# Designing an antibody Fv against a MazF family regulator

The target is a MazF family transcriptional regulator from Pseudonocardiales.

Target sequence: MRRGEVWRYRSVIEREGRSPLRLILSADSLIASSSVPTVYGAHFADTDPQSLVAVRVGEFGWANLVEIDRPLRSRLIERVGEATTVEMEQIDNALRATFEL

Starting Fv, with VH and VL each numbered sequentially: VH: DVQLQESGPSLVKPSQTLSLTCSVTGDVDSIIGVSWIRKFPGNRLEYMGYVSSGGSTYYNPSLKSRISITRDTSKNQYYLDLNSVTTEDTATYYCANYPISYWGQGTLVTVSA VL: DIVLTQSPATLSVTPGNSVSLSCRASQSIERHLHWYQQKSHESPRLLIKFADELVSGIPSRFSGSGSGTDFTLSINSVETEDFGMYFCQQSHSLPRTFGGGTKLEIK

Predicted complex (target, then binder):
């Protein structure tokens, strides 16, 4: 698991109409730490949220940087792809905007 | 595992609409979307477009407004419509899951007067 | 659109020998390059994803390498079941595009 990968997440409580996908946001060094059972992930929207902090990642939909959660590593069941460097630059910019960094 | 199978007419007249169905069986809950790809005579492959299980679409600009890809998740079926076909649309049409890994068997569609 | 150029167009090989197939992208696609095999009258079969990741169930004689614009599919000790068409496909940019294919045939 590395930053920028797209994973399918099996949530404990299913929400109807929500994408099961997460874009991994945690730094690779934090991901490598075995003492942390979670990582940071962004949710995907199936339709363009028309937001400054939403980024299209291929066919997976729009990674929505106002919808960040901490999925359990054990519930990230399958890597389905990864973002490109250009897409991750856009993600980084959206994160900076979201958090005013 | 997931299985995909294309169905529809094998012969379509020029200017008509080509309509195909992709039926998905097996581990249907693992599908996040379906892509349509066609193979022309001479082995050239073209990515036509995609629809997610949530209804989001992408269409290859080369097909412009001629293409429509839809789905009915209650039936686990995905649909391709290609309008105003010509003999140049003669190809074997495939549906595939996304990310593209499992492909249907393909269906040859001939466009001929 | 990103153009993928495969070479050679046809590759004749005696079973037991090793071969390498080339795929070149018109611009950098990083590692977002995938390899498919298609035998006569069959659907394409994914062999390698993300340049070098062997798909589960694919024989270990298949391997991939490369990044950026230049990619290679290698087959060590070709077996008779390996003859057919090989396509590369990029997932870096929309629309997704395929290479023109390399036909692997018996010498």
């Amino acid at each position: 698991m590395r930053r920028g990968e797209v994973w399918r997440y099996r949530s404990v409580i299913e929400r109807e109409g929500r994408s099961p996908l997460r874009l991994i946001l945690s730094a690779d060094s934090l991901i490598a730490s075995s003492s942390v059972p979670t990582v940071y992930g962004a949710h995907f929207a199936d339709t363009d949220p028309q937001s400054l902090v939403a980024v299209r990642v291929g066919e997976f939909g729009w990674a929505n940087l106002v919808e960040i959660d901490r999925p359990l590593r054990s519930r990230l069941i399958e890597r389905v792809g990864e973002a490109t460097t250009v897409e991750m630059e856009q993600i980084d910019n959206a994160l900076r905007a979201t958090f005013e960094l | 595992d997931v299985q995909l199978q294309e169905s529809g007419p094998s012969l379509v007249k020029p200017s008509q609409t080509l309509s195909l169905t992709c039926s998905v069986t097996g581990d249907v809950d693992s599908i996040i979307g379906v892509s349509w790809i066609r193979k022309f005579p001479g082995n050239r492959l073209e990515y036509m477009g995609y629809v997610s299980s949530g209804g989001s679409t992408y269409y290859n600009p080369s097909l412009k407004s001629r293409i429509s890809i839809t789905r009915d998740t209650s039936k686990n079926q995905y649909y391709l419509d290609l309008n105003s076909v010509t003999t140049e649309d003669t190809a074997t049409y495939y549906c595939a899951n996304y990310p593209i890994s499992y492909w249907g068997q393909g269906t040859l569609v001939t466009v001929s007067a | 659109d990103i153009v993928l150029t495969q070479s050679p167009a046809t590759l004749s090989v005696t079973p037991g020998n090793s071969v390498s197939l080339s795929c070149r992208a018109s611009q950098s696609i990083e590692r977002h390059l995938h390899w498919y095999q298609q035998k006569s009258h069959e659907s394409p079969r994914l062999l390698i994803k993300f340049a070098d990741e062997l798909v589960s169930g694919i024989p270990s004689r298949f391997s991939g390498s490369g990044s950026g614009t230049d990619f290679t599919l290698s087959i060590n000790s070709v077996e008779t079941e390996d003859f057919g068409m090989y396509f590369c496909q990029q997932s870096h940019s929309l629309p997704r595009t395929f290479g023109g294919g390399t036909k692997l045939e018996i010498k």

All structures and binding effects described here are predicted by computation, not measured in a laboratory.

## The heavy-chain loops and their light-chain neighbours

Problem: What happens when VH Asp29Glu, Gly54Ser and Tyr98Met, one in each heavy-chain CDR, are made together?

Solution: Predicted affinity rises, and this mutant becomes the reference, the design on which further mutations are made. VH Ser54 hydrogen-bonds to target Asp46, which glycine only grazes. VH Met98 still lies against target Glu59 but gives up tyrosine's hydrogen bond to it and its contact with target Phe60. VH position 29 has no lasting contact either way. Since VH Tyr47 and Ser52 also lose hydrogen bonds, the contacts do not clearly explain the gain.

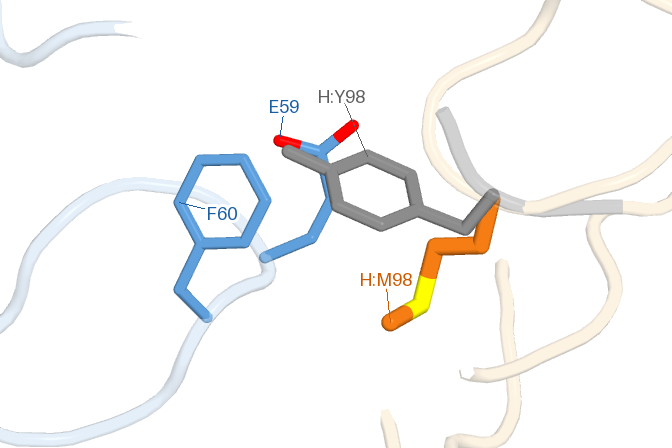
VH Tyr98Met, with the old side chain gray, the new one orange, and target Glu59 and Phe60 blue. These views use one predicted model apiece and draw its polar contacts as dashes; a bond that most other predictions lack is treated as absent in the text.

Problem: How does the design respond to VL Glu30Ser in CDR-L1 with VL Glu53Asp in CDR-L2?

Solution: The predicted effect is strongly negative. In the reference, VL Glu30 rests on target Thr84 and Thr85 and hydrogen-bonds to the latter's backbone and side chain, while VL Glu53 forms a salt bridge with target Arg79. Shorter side chains may not reach these partners, but the mutant cannot be placed reliably on the target.

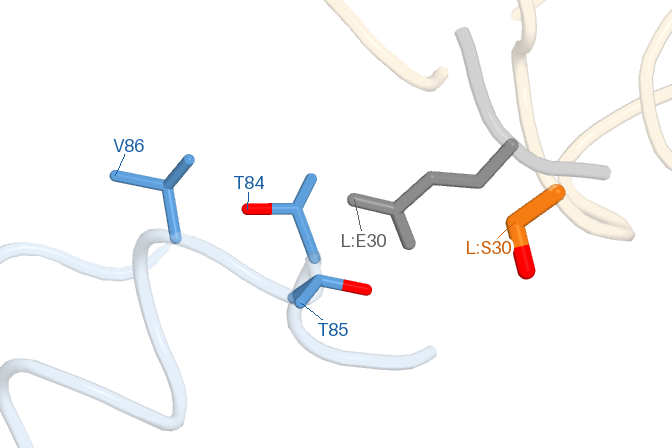
VL Glu30Ser beside target Thr84, Thr85 and Val86.

Problem: Within CDR-H3, what do VH Met98Tyr and Pro99Phe do?

Solution: Predicted affinity falls sharply, and no dependable binding mode emerges. The reference sets both residues against target Glu59, with the proline also meeting target Phe60. Because the starting design accommodates VH Tyr98, suspicion falls on the bulky phenylalanine.

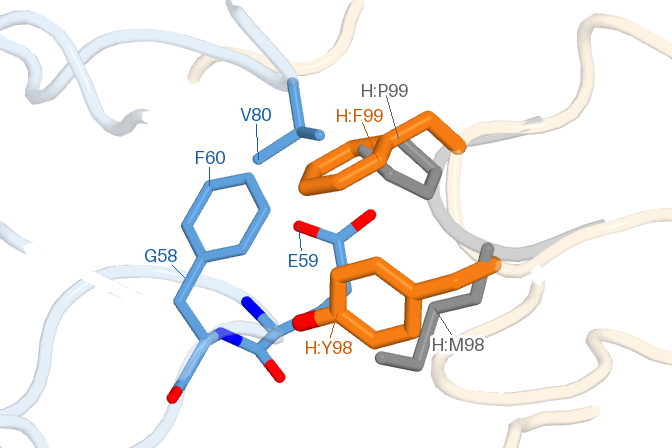
VH Pro99Phe and Met98Tyr, overlaid on the reference pose, with target Gly58, Glu59, Phe60 and Val80.

## Around target Glu59

Problem: Does the choice of positive residue matter in CDR-L3, as in VL Arg96Lys?

Solution: The predicted effect is about neutral, and the reference keeps arginine. Lysine preserves the salt bridge with target Glu59, suggesting that charge counts for more here than the shape of the charged group.

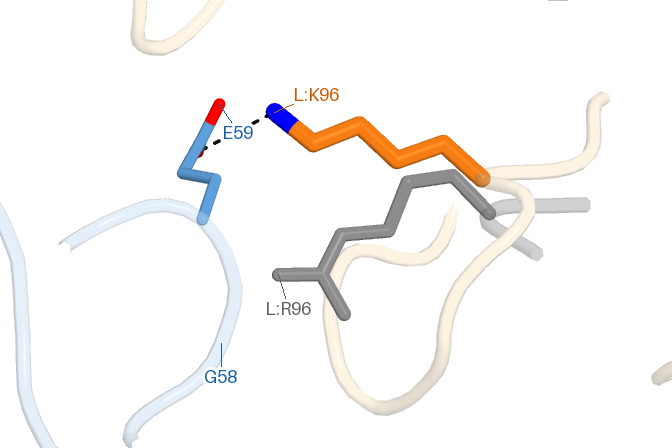
VL Arg96Lys beside target Gly58 and Glu59.

Problem: What follows from pairing VH Pro99His with VL Leu94Tyr in CDR-L3?

Solution: There is a large fall in predicted affinity. VL Tyr94 replaces leucine's glancing contacts with packing against target Gly58 and Glu59, and hydrogen-bonds to the latter. VH His99, however, meets target Val80 instead of Glu59 and Phe60. Losing proline's fit may outweigh the new bonds, although neither mutation is tested alone.

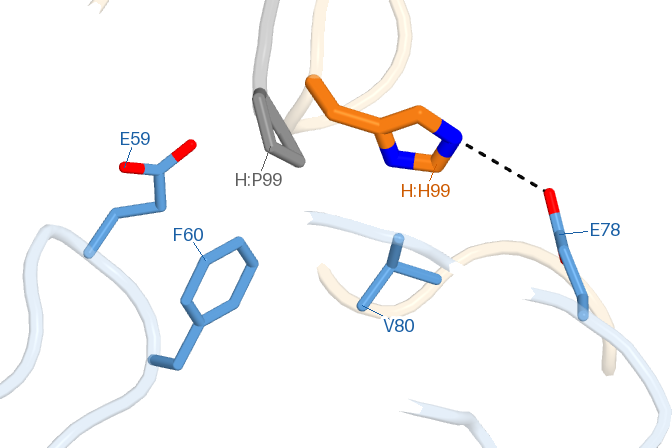
VH Pro99His among target Glu59, Phe60, Glu78 and Val80.

## Along target Arg79 to Thr85

Problem: How do VH Tyr50Leu in CDR-H2, VL Glu30Asp and VL Phe50Thr in CDR-L2 fare together?

Solution: Their predicted effect is strongly negative. VH Leu50 stays against target Glu59 but lacks the hydroxyl that bonds to target Arg56. VL Asp30 still bonds to target Thr85, without glutamate's packing or backbone bond. VL Thr50 merely brushes target Glu82, whereas the phenyl ring covers Arg79, Gly81 and Glu82. The salt bridges from VL Arg31 and Glu53 also vanish, so the smaller residues seem to loosen this whole side.

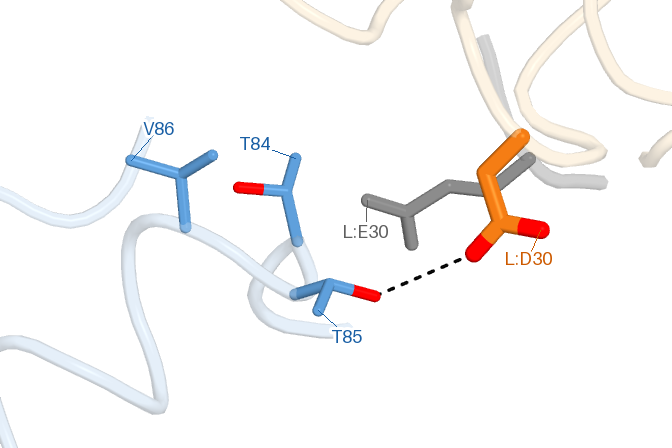
VL Glu30Asp with target Thr84, Thr85 and Val86.

Problem: What about VL Arg31Gly and His32Phe in CDR-L1, combined with VL Glu53Tyr?

Solution: Predicted affinity drops steeply, and the Fv's placement becomes uncertain. In the reference, VL Arg31 pairs with target Glu82, VL Glu53 pairs with target Arg79, and VL His32 lies against target Glu82 and Thr84. Removing complementary charges is a plausible cause, but the contributions cannot be separated.

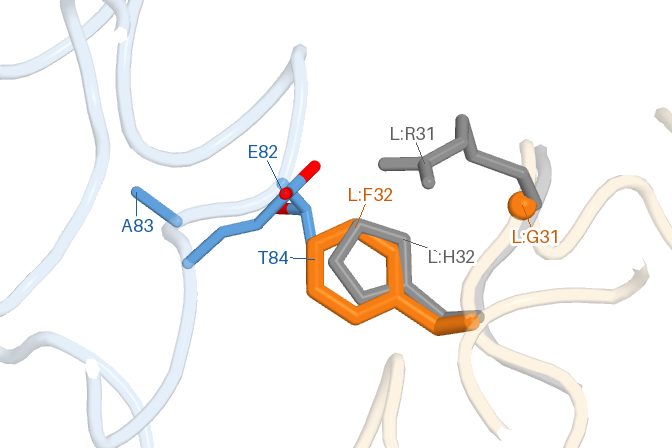
VL His32Phe and Arg31Gly, overlaid on the reference pose, with target Glu82, Ala83 and Thr84.

Problem: What does VL Glu30Thr do by itself?

Solution: The predicted effect is large and negative, leaving no trustworthy model of the complex. This time the loss belongs to one position. Threonine can form hydrogen bonds, but it is short, branched and neutral, and probably cannot reproduce glutamate's hold on target Thr84 and Thr85.

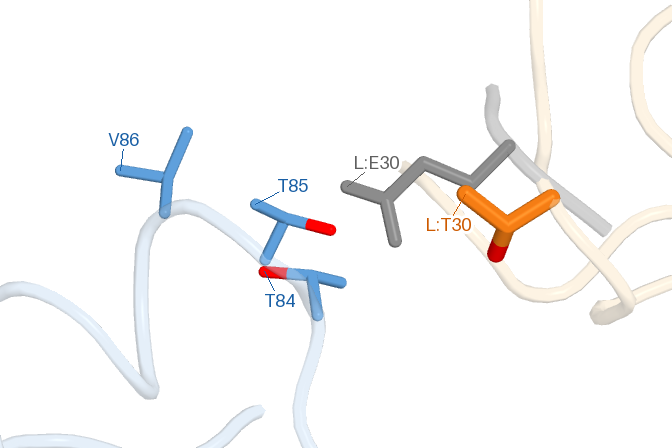
VL Glu30Thr near target Thr84, Thr85 and Val86.

Problem: Where does VH Ser54Gly, together with VL His92Tyr in CDR-L3, take the design?

Solution: Predicted affinity rises, and both mutations enter the reference. Restoring glycine gives up the hydrogen bond to target Asp46, so that bond appears dispensable. VL Tyr92 leans on target Thr84 as histidine does. Its larger ring may fit better, though the contacts do not settle which mutation helps.

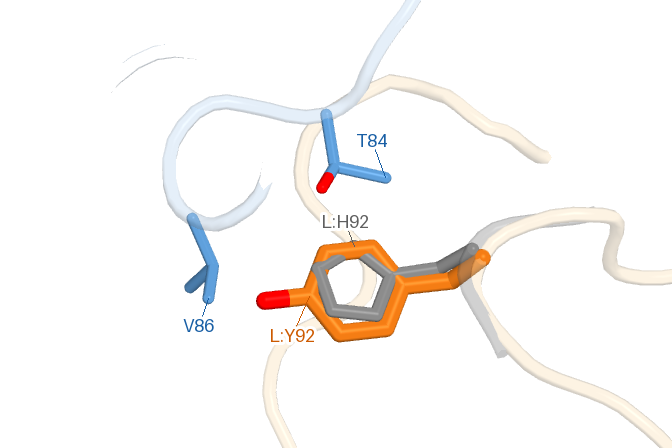
VL His92Tyr beside target Thr84 and Val86.

Problem: What comes of VH Ser52Thr in CDR-H2, VH Pro99Gly and VL Glu30Met?

Solution: Predicted affinity falls far below that of the reference, and the complex cannot be modelled with confidence. VH Ser52 only skims target Asp46, so the other changes are likelier causes. Glycine removes the ring that meets target Glu59 and Phe60, while methionine offers length without a carboxylate for target Thr85.

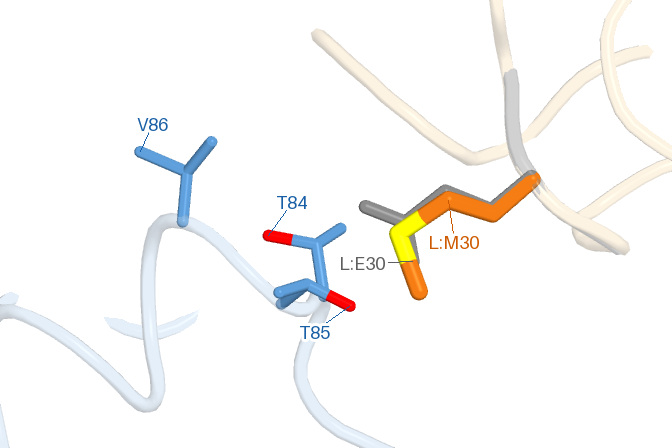
VL Glu30Met, overlaid on the reference pose, with target Thr84, Thr85 and Val86.

## The target's arginines and Asp46

Problem: How does VH Tyr50Arg with VL Tyr92Ser compare with the reference?

Solution: The predicted effect is negative. VH Arg50 still contacts target Glu59, but a hydrogen bond to target Arg56 gives way to neighbouring positive charges. VL Ser92 scarcely reaches target Thr84. Repulsion, lost packing or both could be responsible.

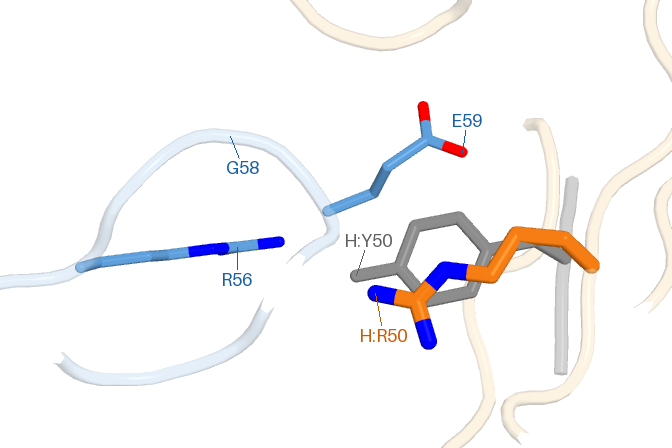
VH Tyr50Arg with target Arg56, Gly58 and Glu59.

Problem: What if VH Ser30Ala in CDR-H1 accompanies VL Glu53Tyr?

Solution: Predicted affinity falls a long way. VH Ala30 settles against target Arg8, which serine hardly meets, but VL Tyr53 keeps only a faint contact with target Arg79. A new bond from VL Lys49 to that arginine's backbone apparently cannot make up for the missing salt bridge.

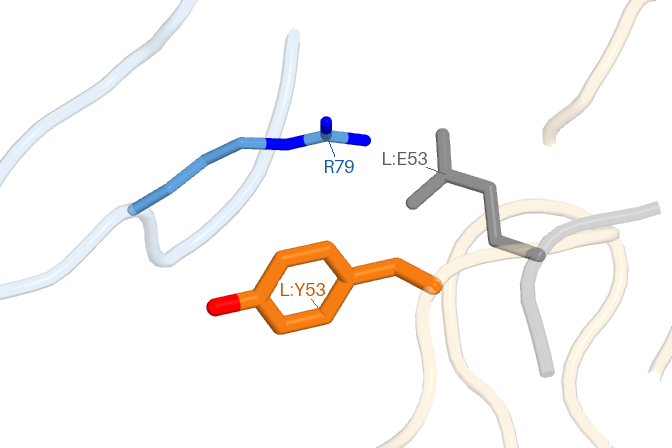
VL Glu53Tyr beside target Arg79.

Problem: What is the effect of larger side chains at VH Ser30Tyr, Tyr50Arg and Ser52His?

Solution: The prediction is strongly negative. VH Tyr30 gains packing with target Arg8 and Arg10 and bonds to the latter, VH His52 presses against target Asp46, and VH Arg50 forms a salt bridge with target Glu59. Yet VH Arg50 again sits near target Arg56, while VH Pro99 loses its packing with target Glu59, and VL Glu30 with target Thr85. The added contacts may come at the expense of more valuable ones.

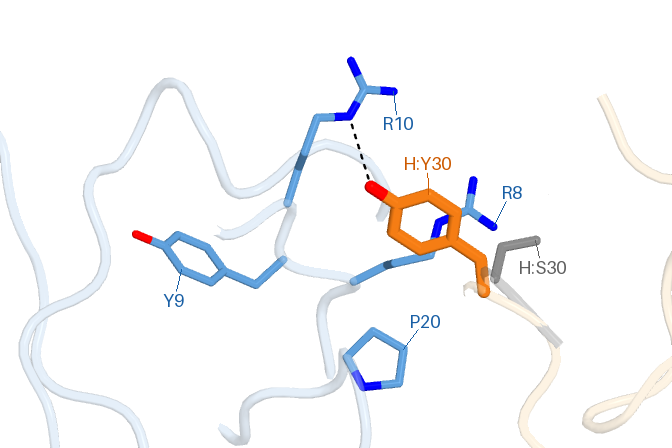
VH Ser30Tyr, with the reference overlaid on the mutant's pose, near target Arg8, Tyr9, Arg10 and Pro20.

Problem: How does VH Ser56Gly, alone in CDR-H2, affect the design?

Solution: The predicted effect is positive, making this mutant the new reference. Serine lightly touches target Asp46, and glycine is similarly loose against target Asp46 and Thr47. Nearby, though, VH Ser52 gains a hydrogen bond to target Asp46. Glycine's small size or backbone freedom may let the loop settle more comfortably.

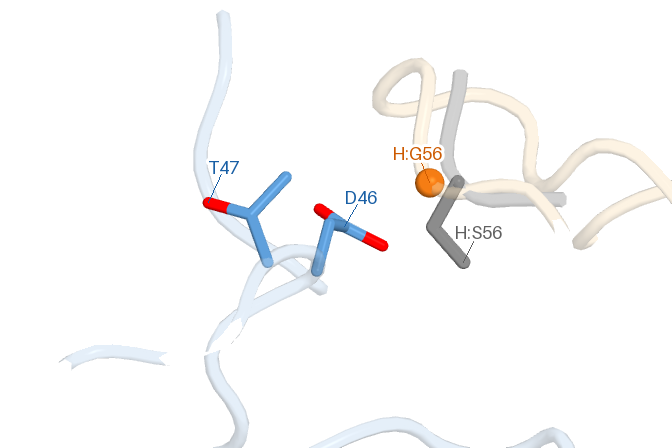
VH Ser56Gly beside target Asp46 and Thr47.

Problem: What results from VH Ser30Arg, VH Tyr58Ile in CDR-H2 and VL Leu94Thr?

Solution: Predicted affinity falls, so the reference stands. VH Arg30 gains a salt bridge with target Glu78 but lies against the like-charged target Arg8. VH Ile58 packs against target Arg56 and Glu59, where tyrosine makes little contact, while VL Thr94 loses leucine's contact with target Gly58. VH Tyr50 also loses its bond to target Arg56, and VH Pro99 leaves target Phe60. These losses plausibly outweigh the gains.

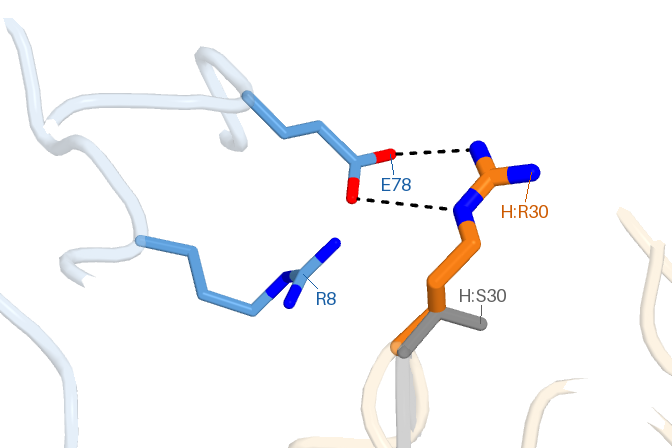
VH Ser30Arg with target Arg8 and Glu78.

## The interface as a whole

The best design carries VH Asp29Glu, Ser56Gly and Tyr98Met with VL His92Tyr, and its predicted affinity is far above that of the start.

Final sequence: VH: DVQLQESGPSLVKPSQTLSLTCSVTGDVESIIGVSWIRKFPGNRLEYMGYVSSGGGTYYNPSLKSRISITRDTSKNQYYLDLNSVTTEDTATYYCANMPISYWGQGTLVTVSA VL: DIVLTQSPATLSVTPGNSVSLSCRASQSIERHLHWYQQKSHESPRLLIKFADELVSGIPSRFSGSGSGTDFTLSINSVETEDFGMYFCQQSYSLPRTFGGGTKLEIK

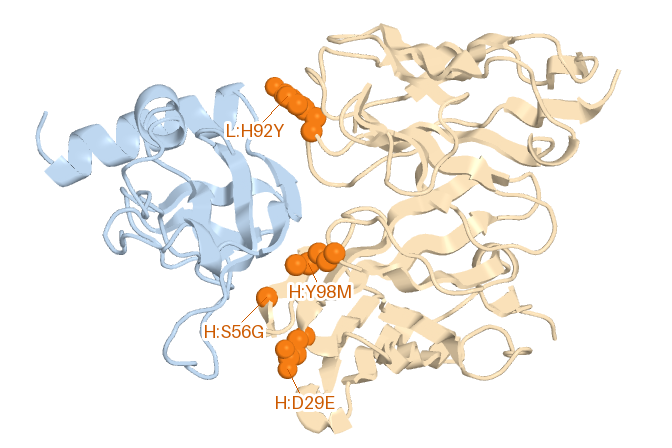
The final complex, with the target pale blue, the binder pale orange and side chains that differ from the start as orange spheres.

On the light chain, the predictions favor a long acidic side chain, VL Glu30, for target Thr84 and Thr85. Evidence from combined mutations also supports VL Glu53 opposite target Arg79, aromatic VL Phe50 across target Arg79, Gly81 and Glu82, and VL Tyr92 against target Thr84.

Around target Glu59 and Phe60, they favor compact, rigid VH Pro99 beside Met98, either arginine or lysine at VL position 96, and VH Tyr50, whose hydroxyl reaches target Arg56. Near target Asp46, small residues are preferred, most clearly VH Gly56.

The predictions argue against shortening or neutralizing VL Glu30 and Glu53, replacing VH Pro99, or placing positive charges beside target Arg8 and Arg56, although most of these changes are seen only in combination. Extra contacts bring no predicted benefit in the mutants that also disturb these anchors.